The target was IS1400 transposase B from Pseudomonadota.

Target sequence: MPEALNQSWSIDFMHDALVCGRRFRTFNVVDDFNREALAIEIDLNIPAQRVVRVLDRIVANRGYPLKMRMDNGPELISQALAQWAETMV

Starting minibinder sequence: SNEEKLEKAVEMLSLFFQNGGREALSEGLSYIDDEIARELLEKMKRHLEKIGQEGWAERVEEASKAYFASR

Backbone model:
Amino acid sequence: MPEALNQSWSIDFMHDALVCGRRFRTFNVVDDFNREALAIEIDLNIPAQRVVRVLDRIVANRGYPLKMRMDNGPELISQALAQWAETMV
Amino acid sequence: SNEEKLEKAVEMLSLFFQNGGREALSEGLSYIDDEIARELLEKMKRHLEKIGQEGWAERVEEASKAYFASR
Repeated sequence: MPEALNQSWSIDFMHDALVCGRRFRTFNVVDDFNREALAIEIDLNIPAQRVVRVLDRIVANRGYPLKMRMDNGPELISQALAQWAETMV
Repeated sequence: SNEEKLEKAVEMLSLFFQNGGREALSEGLSYIDDEIARELLEKMKRHLEKIGQEGWAERVEEASKAYFASR
């Protein structure tokens, strides 16, 4: 368990469909210490580029975490996150 | 088109999560059928509950109740 804010972030993706057949996706970033939502994003599609922009925005406000956890991520987004994580100090 | 209308609704919902503004959310939901709007908000609420964001789930439900009560 993290002992303080900004040590561990959890990143979650969800996709779902409406009865009409159209689909949407969500992307969420949560600080594991206090379960605070750092970002909640929804769109019909969420490309990896948007994920990076959201993470950069959070970092601008709070700095980098020590580690990140991801559940349910599409492979292309998981690769982008790994690449983004390589730029963390 | 119906896809453009849904895209607008989802855009305004994303903005609601950024600033908490119900006016933008109400405008966005007006582009789509009430049945679709209910489903979208309910699914988003359920997702928020799943990831432990009970406060946001409650805010979504409150915004949903206010929107549909005014119609």

All structures and binding effects described here were predicted by computation, and none was measured in an experiment.

## Candidate 1: H47->E

Given H47->E, predicted binding stayed about level with that of the reference, meaning the best design so far, here the starting one. In binder helix 3, H47 had packed against target M14 and hydrogen-bonded to target T26 and N28. Glutamate kept the packing, gave up the hydrogen bonds and brought a negative charge close to target D12. The contacts did not explain why this cost so little. The swap was not retained.

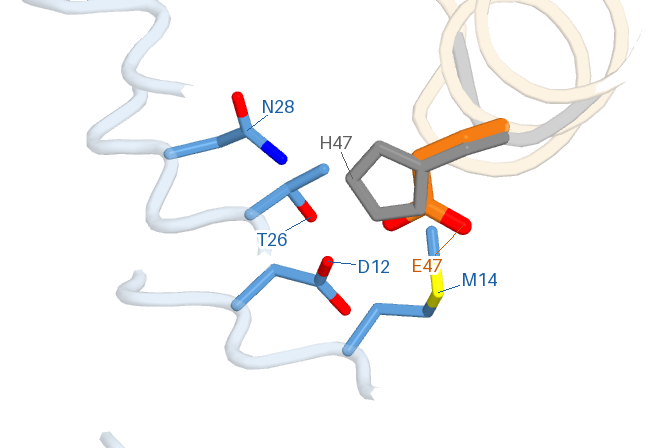
H47->E near target D12, M14, T26 and N28, with the old side chain in gray, the new one in orange and target residues in blue. Each close-up shows one of several predicted models, with close polar atoms joined by dashes; the description keeps to bonds found in a majority of the models.

## Candidate 2: K43->G/Q53->K

The computed binding outlook for K43->G/Q53->K was strongly negative. Binder K43, in helix 3, had lain against target D16 and F24, forming a salt bridge with D16 and a hydrogen bond to the A17 backbone. Glycine only grazed F24. In the binder loop, K53 preserved glutamine's contacts with target A37 and the R35 backbone. Binder R46 took up a bridge to D16, while binder E39 lost target L18 and binder I51 lost its backbone bond to R35. The contacts implicated position 43, although the swaps were not separated. Neither was kept.

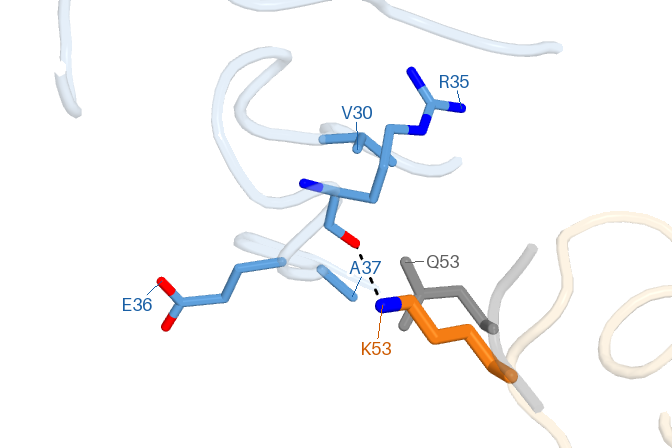
Q53->K with target V30, R35, E36 and A37.

## Candidate 3: E3->N/V10->K

With E3->N/V10->K, the candidate was expected to fall short of the reference in binding. In binder helix 1, E3 had only brushed target R22 and L44, and asparagine made no lasting contact. Binder V10 had rested on target I42 and D43; lysine formed a salt bridge with D43 and reached L44, but left I42. Binder F17 also lost I42, and binder E7 lost L44 and lay near the like-charged D43. The new bridge may not have repaid the lost nonpolar packing. The reference stood.

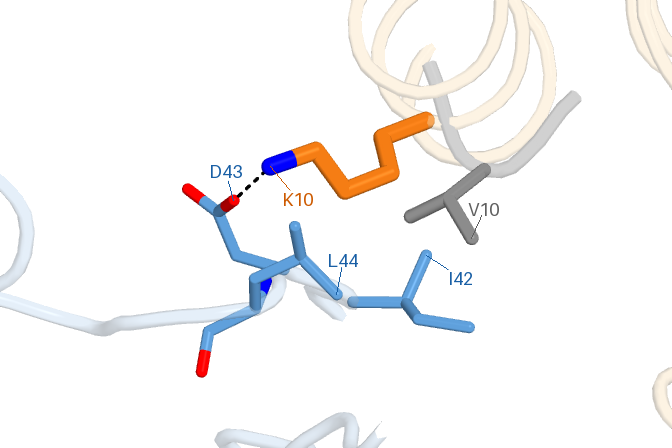
V10->K beside target I42, D43 and L44.

## Candidate 4: K43->Q

The verdict on K43->Q was a predicted impairment of binding, and the swap was set aside. Glutamine still packed against target D16 and F24 and still hydrogen-bonded to the A17 backbone, but its neutral amide could not form the salt bridge to D16. Because the other contacts survived, the comparison suggested that lysine's positive charge mattered here.

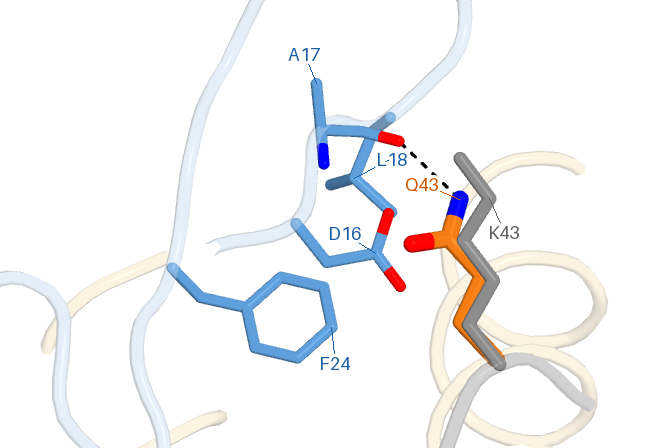
K43->Q among target D16, A17, L18 and F24.

## Candidate 5: K43->M

Under K43->M, modelled affinity went down. Methionine, a long unbranched side chain like lysine, maintained the packing on target D16 and F24, but formed neither the salt bridge nor the hydrogen bond to the A17 backbone. Together with the glutamine and glycine results, this implied that filling the space was insufficient without a charged tip. Binder K43 was retained.

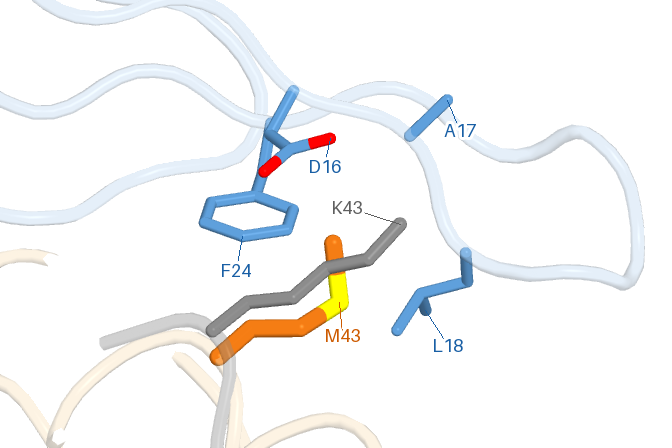
K43->M among target D16, A17, L18 and F24.

## Candidate 6: L6->F/H47->R

Predicted binding rose with L6->F/H47->R. In binder helix 1, phenylalanine met the same target residues as leucine, L18, R22 and L44, with a broader nonpolar face. Binder R47 stayed on target M14 and exchanged histidine's hydrogen bonds to T26 and N28 for a salt bridge with target D12. Nearby, binder K43 gained packing on L18 and lost its bond to the target A17 backbone. Fuller packing, the new charge pair or both could have accounted for the gain. This candidate became the reference.

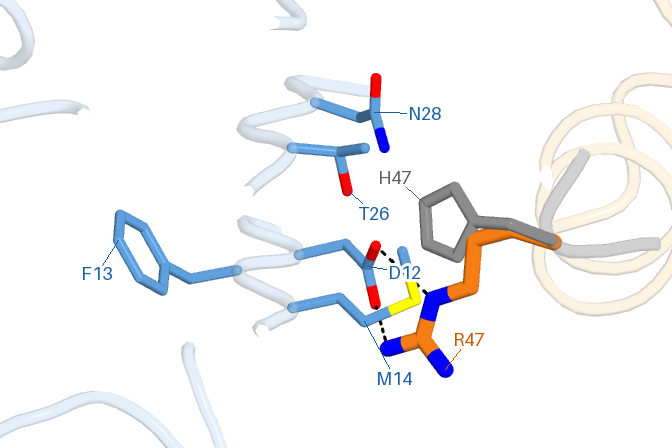
H47->R near target D12, M14, T26 and N28.

## Candidate 7: F17->N/R47->K

For F17->N/R47->K, the predicted effect on binding was negative. Binder F17, in helix 1, had covered target I40 and I42, whereas the smaller, polar asparagine reached only I40. Binder K47 packed on target M14, D16 and F24, and bridged to D16, already the partner of binder K43, instead of D12. Binder I51 lost its contacts with target D12 and R35. Either reduced nonpolar cover or the redirected charge could have been responsible, and neither swap was carried forward.

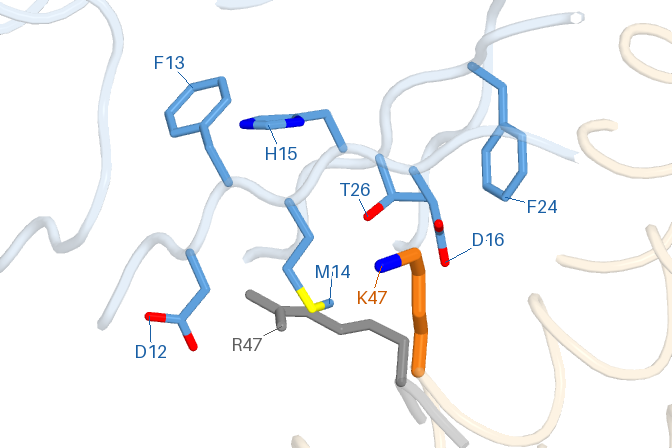
R47->K with target D12, M14, D16 and F24.

## Candidate 8: S14->N

Given S14->N, the candidate was expected to surpass the reference in binding. In the reference, S14 of binder helix 1 made only glancing contact with target I42 and R50. The longer asparagine packed against I42 and hydrogen-bonded to its backbone. A helical turn away, binder Q18 gained hydrogen bonds to target E41 and the I40 backbone. These amides appeared to fasten the helix along the target strand by satisfying its backbone polar groups. The swap entered the reference.

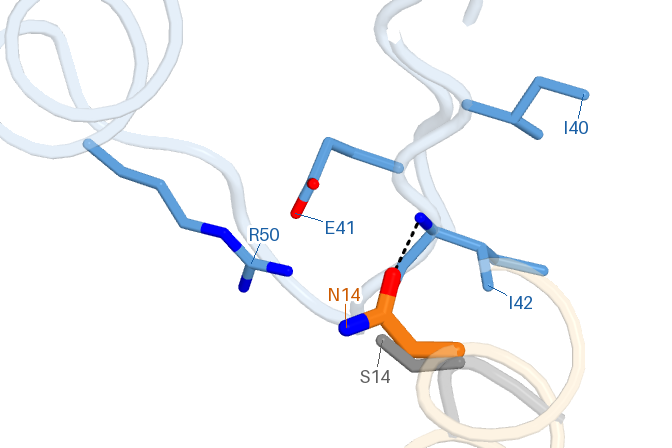
S14->N alongside target I40, E41, I42 and R50.

## Candidate 9: F6->D

F6->D was predicted to yield a severely impaired binder and was discarded. Aspartate formed a salt bridge with target R22 and still touched L44, but lacked the ring's packing on L18 and R22. Along helix 1, binder E7 and V10 lost L44, and V10 also lost target I42, which binder L40 and M44 now contacted. Position 6 thus seemed to need nonpolar bulk to seat the helix, a role that a charge pair did not fill.

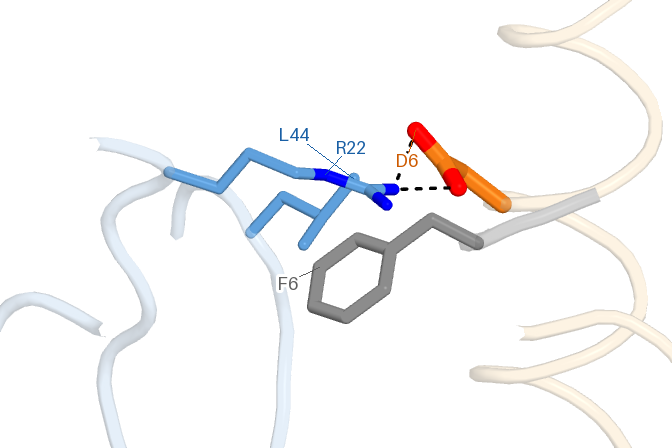
F6->D near target R22 and L44, with the old binder laid onto the new pose.

## Candidate 10: I36->L

Under I36->L, computed affinity held about steady. In binder helix 3, isoleucine had leaned on C20 in a target loop, while leucine leaned on L18 in the adjoining target strand. One nonpolar contact replaced another with no change in side-chain size, plausibly an even exchange. The reference kept I36.

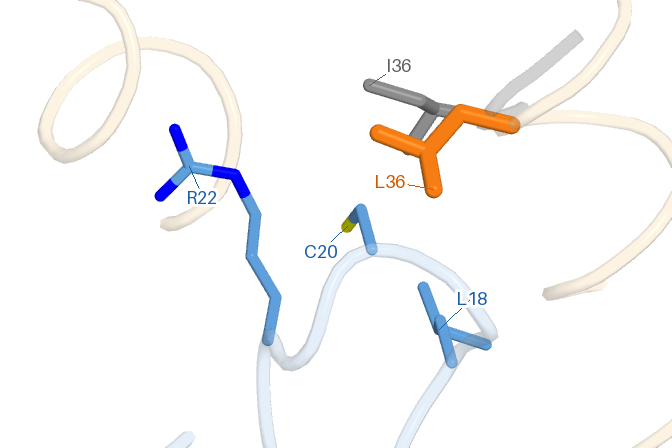
I36->L beside target L18, C20 and R22.

## Candidate 11: N14->H

With N14->H, predicted binding remained roughly level. Histidine gave up asparagine's hydrogen bond to the target I42 backbone, but bonded to target E41 and R50 and packed against E41 and I42. Binder Q18 lost its own bond to E41. The new polar contacts probably offset the lost ones, suggesting that this site accepted alternative hydrogen-bonding arrangements. N14 stayed in the reference.

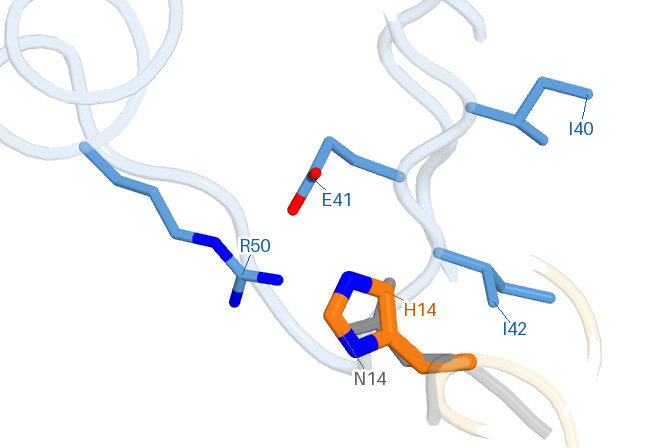
N14->H alongside target I40, E41, I42 and R50.

## Candidate 12: R47->Q

The modelled binding outlook for R47->Q was negative. Glutamine remained on target M14 and hydrogen-bonded to T26, but the salt bridge with D12 disappeared. Binder I51 also left D12, and binder Q18 lost its bonds to target I40 and E41, although binder N14 picked up E41 and binder K43 packed on target A17. This single swap supported keeping arginine, perhaps for its bridge and the surrounding contacts together. Charge alone was an unlikely explanation, since glutamate had earlier matched histidine here.

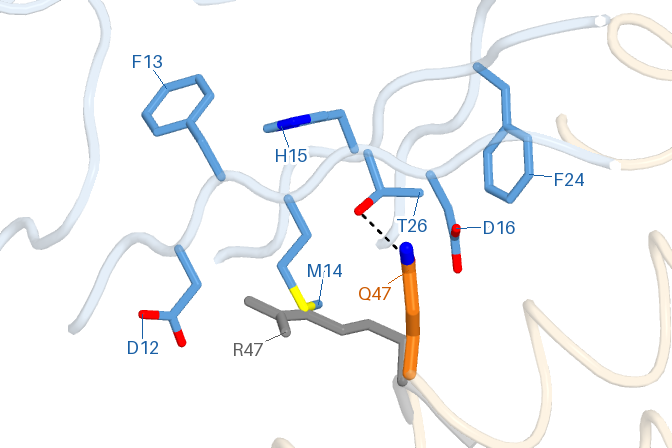
R47->Q near target D12, M14 and T26.

## Candidate 13: E39->Y/W56->L

Carrying E39->Y/W56->L, the candidate was expected to bind far less well than the reference. Binder E39, in helix 3, had packed on target L18 and V19 and hydrogen-bonded to the V19 backbone; tyrosine kept only the V19 packing. In binder helix 4, W56 had rested on target I40, whereas the smaller leucine scarcely reached I40 or A37. Among other shifts, binder Q18 lost its bond to the I40 backbone. Each swap removed contacts, so the loss could not be assigned to either, and both were dropped.

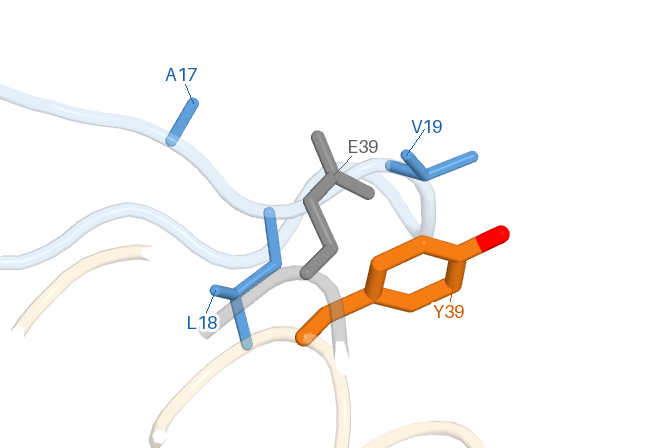
E39->Y with target A17, L18 and V19.

## Candidate 14: M44->K

The computed verdict on M44->K was a greatly impaired binder. Methionine in binder helix 3 had packed against target T26, and lysine replaced that contact with a hydrogen bond to target N28. Binder L40 gained target L18, but binder V10 lost target L44 and binder Q18 lost its bonds to target I40 and E41. Placing a charge within the interface without an acidic partner probably carried a desolvation cost. The reference retained M44.

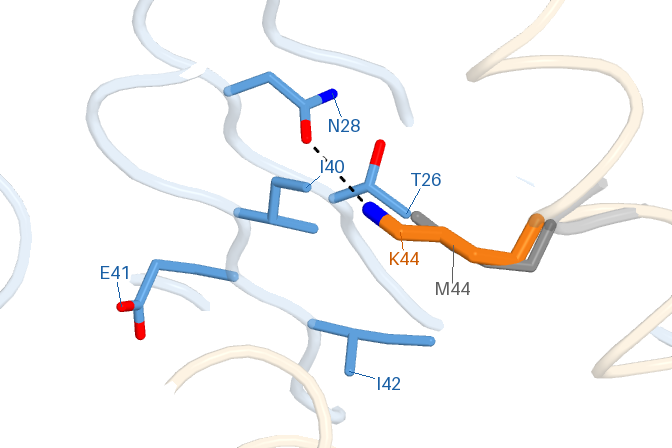
M44->K among target T26, N28, I40 and I42.

## Candidate 15: F6->W/F17->E

Under F6->W/F17->E, predicted affinity fell sharply. In the reference, binder F6 had contacted target L18, R22 and L44, and binder F17 had covered target I40 and I42. The candidate could not be placed reliably on the target, so no new contacts could be interpreted. A carboxylate facing isoleucines would be unfavorable, and tryptophan might have been too large, but both explanations remained conjecture. Neither swap was adopted.

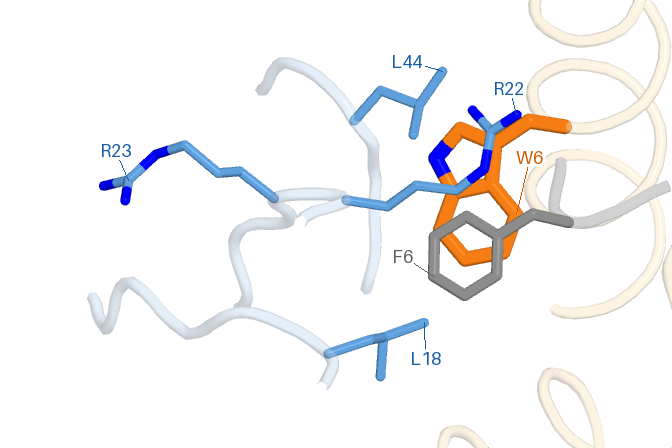
F6->W with target L18, R22, R23 and L44.

## Candidate 16: E3->D

Given E3->D, modelled binding was essentially unchanged. Near the start of binder helix 1, glutamate had only skimmed target R22, whereas aspartate formed a salt bridge with it. A charge pair at the edge of an interface competes with water, which may explain why the added contact brought no clear benefit. The reference kept E3.

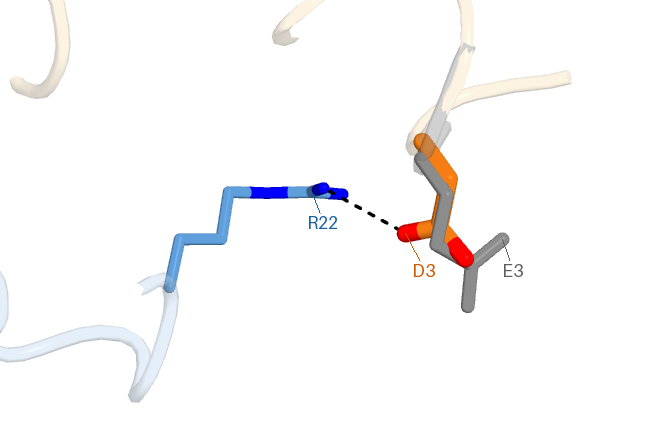
E3->D next to target R22.

## Candidate 17: L40->Y

For L40->Y, the predicted binding outlook was strongly negative. Leucine in binder helix 3 had packed on target F24, and tyrosine extended to target L18 and I42 as well. Binder K43 gained a bond to the target A17 backbone and binder M44 reached I42, but in helix 1, binder L13 lost I42 and Q18 lost its bonds to target I40 and E41. The larger ring may have wedged that helix away from the target strand. The swap was rejected.

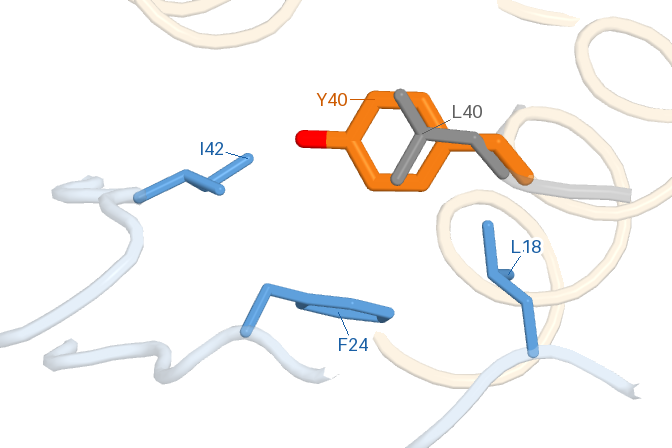
L40->Y among target L18, F24 and I42.

## Candidate 18: Q53->L

With Q53->L, the candidate was expected to bind better than the reference. Glutamine in the binder loop had touched target A37 and hydrogen-bonded to the R35 backbone. Leucine surrendered that bond but packed against target V30, A37 and I40, while binder M44 gained contact with target I42. Covering this nonpolar patch was apparently worth more than the hydrogen bond. The swap was carried forward.

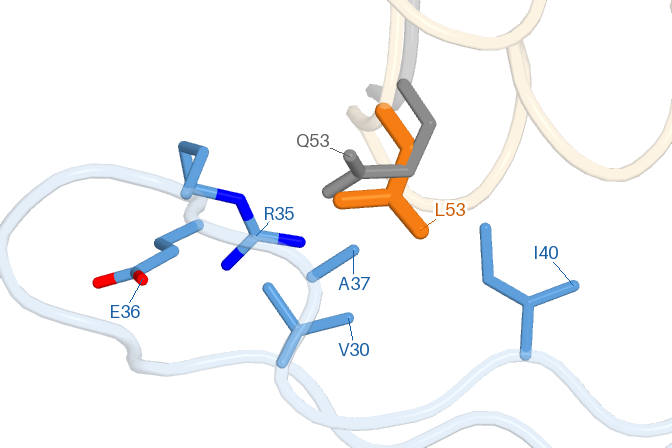
Q53->L with target V30, R35, A37 and I40.

## Final design and target preferences

Candidate 18 was the best design overall. It combined L6->F/S14->N/H47->R/Q53->L, had a confidently modelled interface and was predicted to bind far better than the starting design.

Final sequence: SNEEKFEKAVEMLNLFFQNGGREALSEGLSYIDDEIARELLEKMKRRLEKIGLEGWAERVEEASKAYFASR

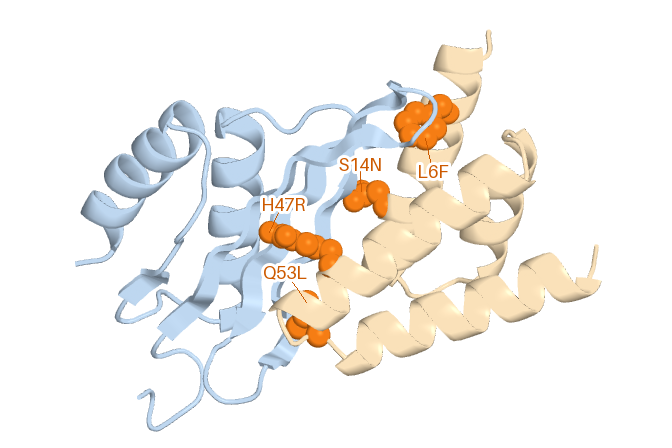
The final complex, with the target in pale blue, the binder in pale orange and side chains that differ from the start as orange spheres.

The predictions favored nonpolar side chains over the target's hydrophobic surfaces: binder F6 on target L18 and L44, binder L40 on target F24, binder M44 on target T26 and I42, and binder L53 on target V30, A37 and I40. Binder V10, F17 and W56 extended this cover around target I40 and I42, and binder E39 bonded to the target V19 backbone, although these positions were changed only in paired swaps.

Among polar contacts, the predictions favored binder K43 opposite target D16 and binder R47 opposite target D12. At binder position 14, they favored a hydrogen-bonding side chain longer than serine, either asparagine or histidine, working with binder Q18 along the target strand from I40 to I42. Binder positions 3 and 36 tolerated conservative swaps without benefit.

The predictions disfavored neutral replacements for binder K43 or R47, aspartate at position 6, lysine at position 44 and the bulk of tyrosine at position 40. Overall, they favored preserving the nonpolar packing and the seating of helix 1 over adding a salt bridge or a larger ring at their expense.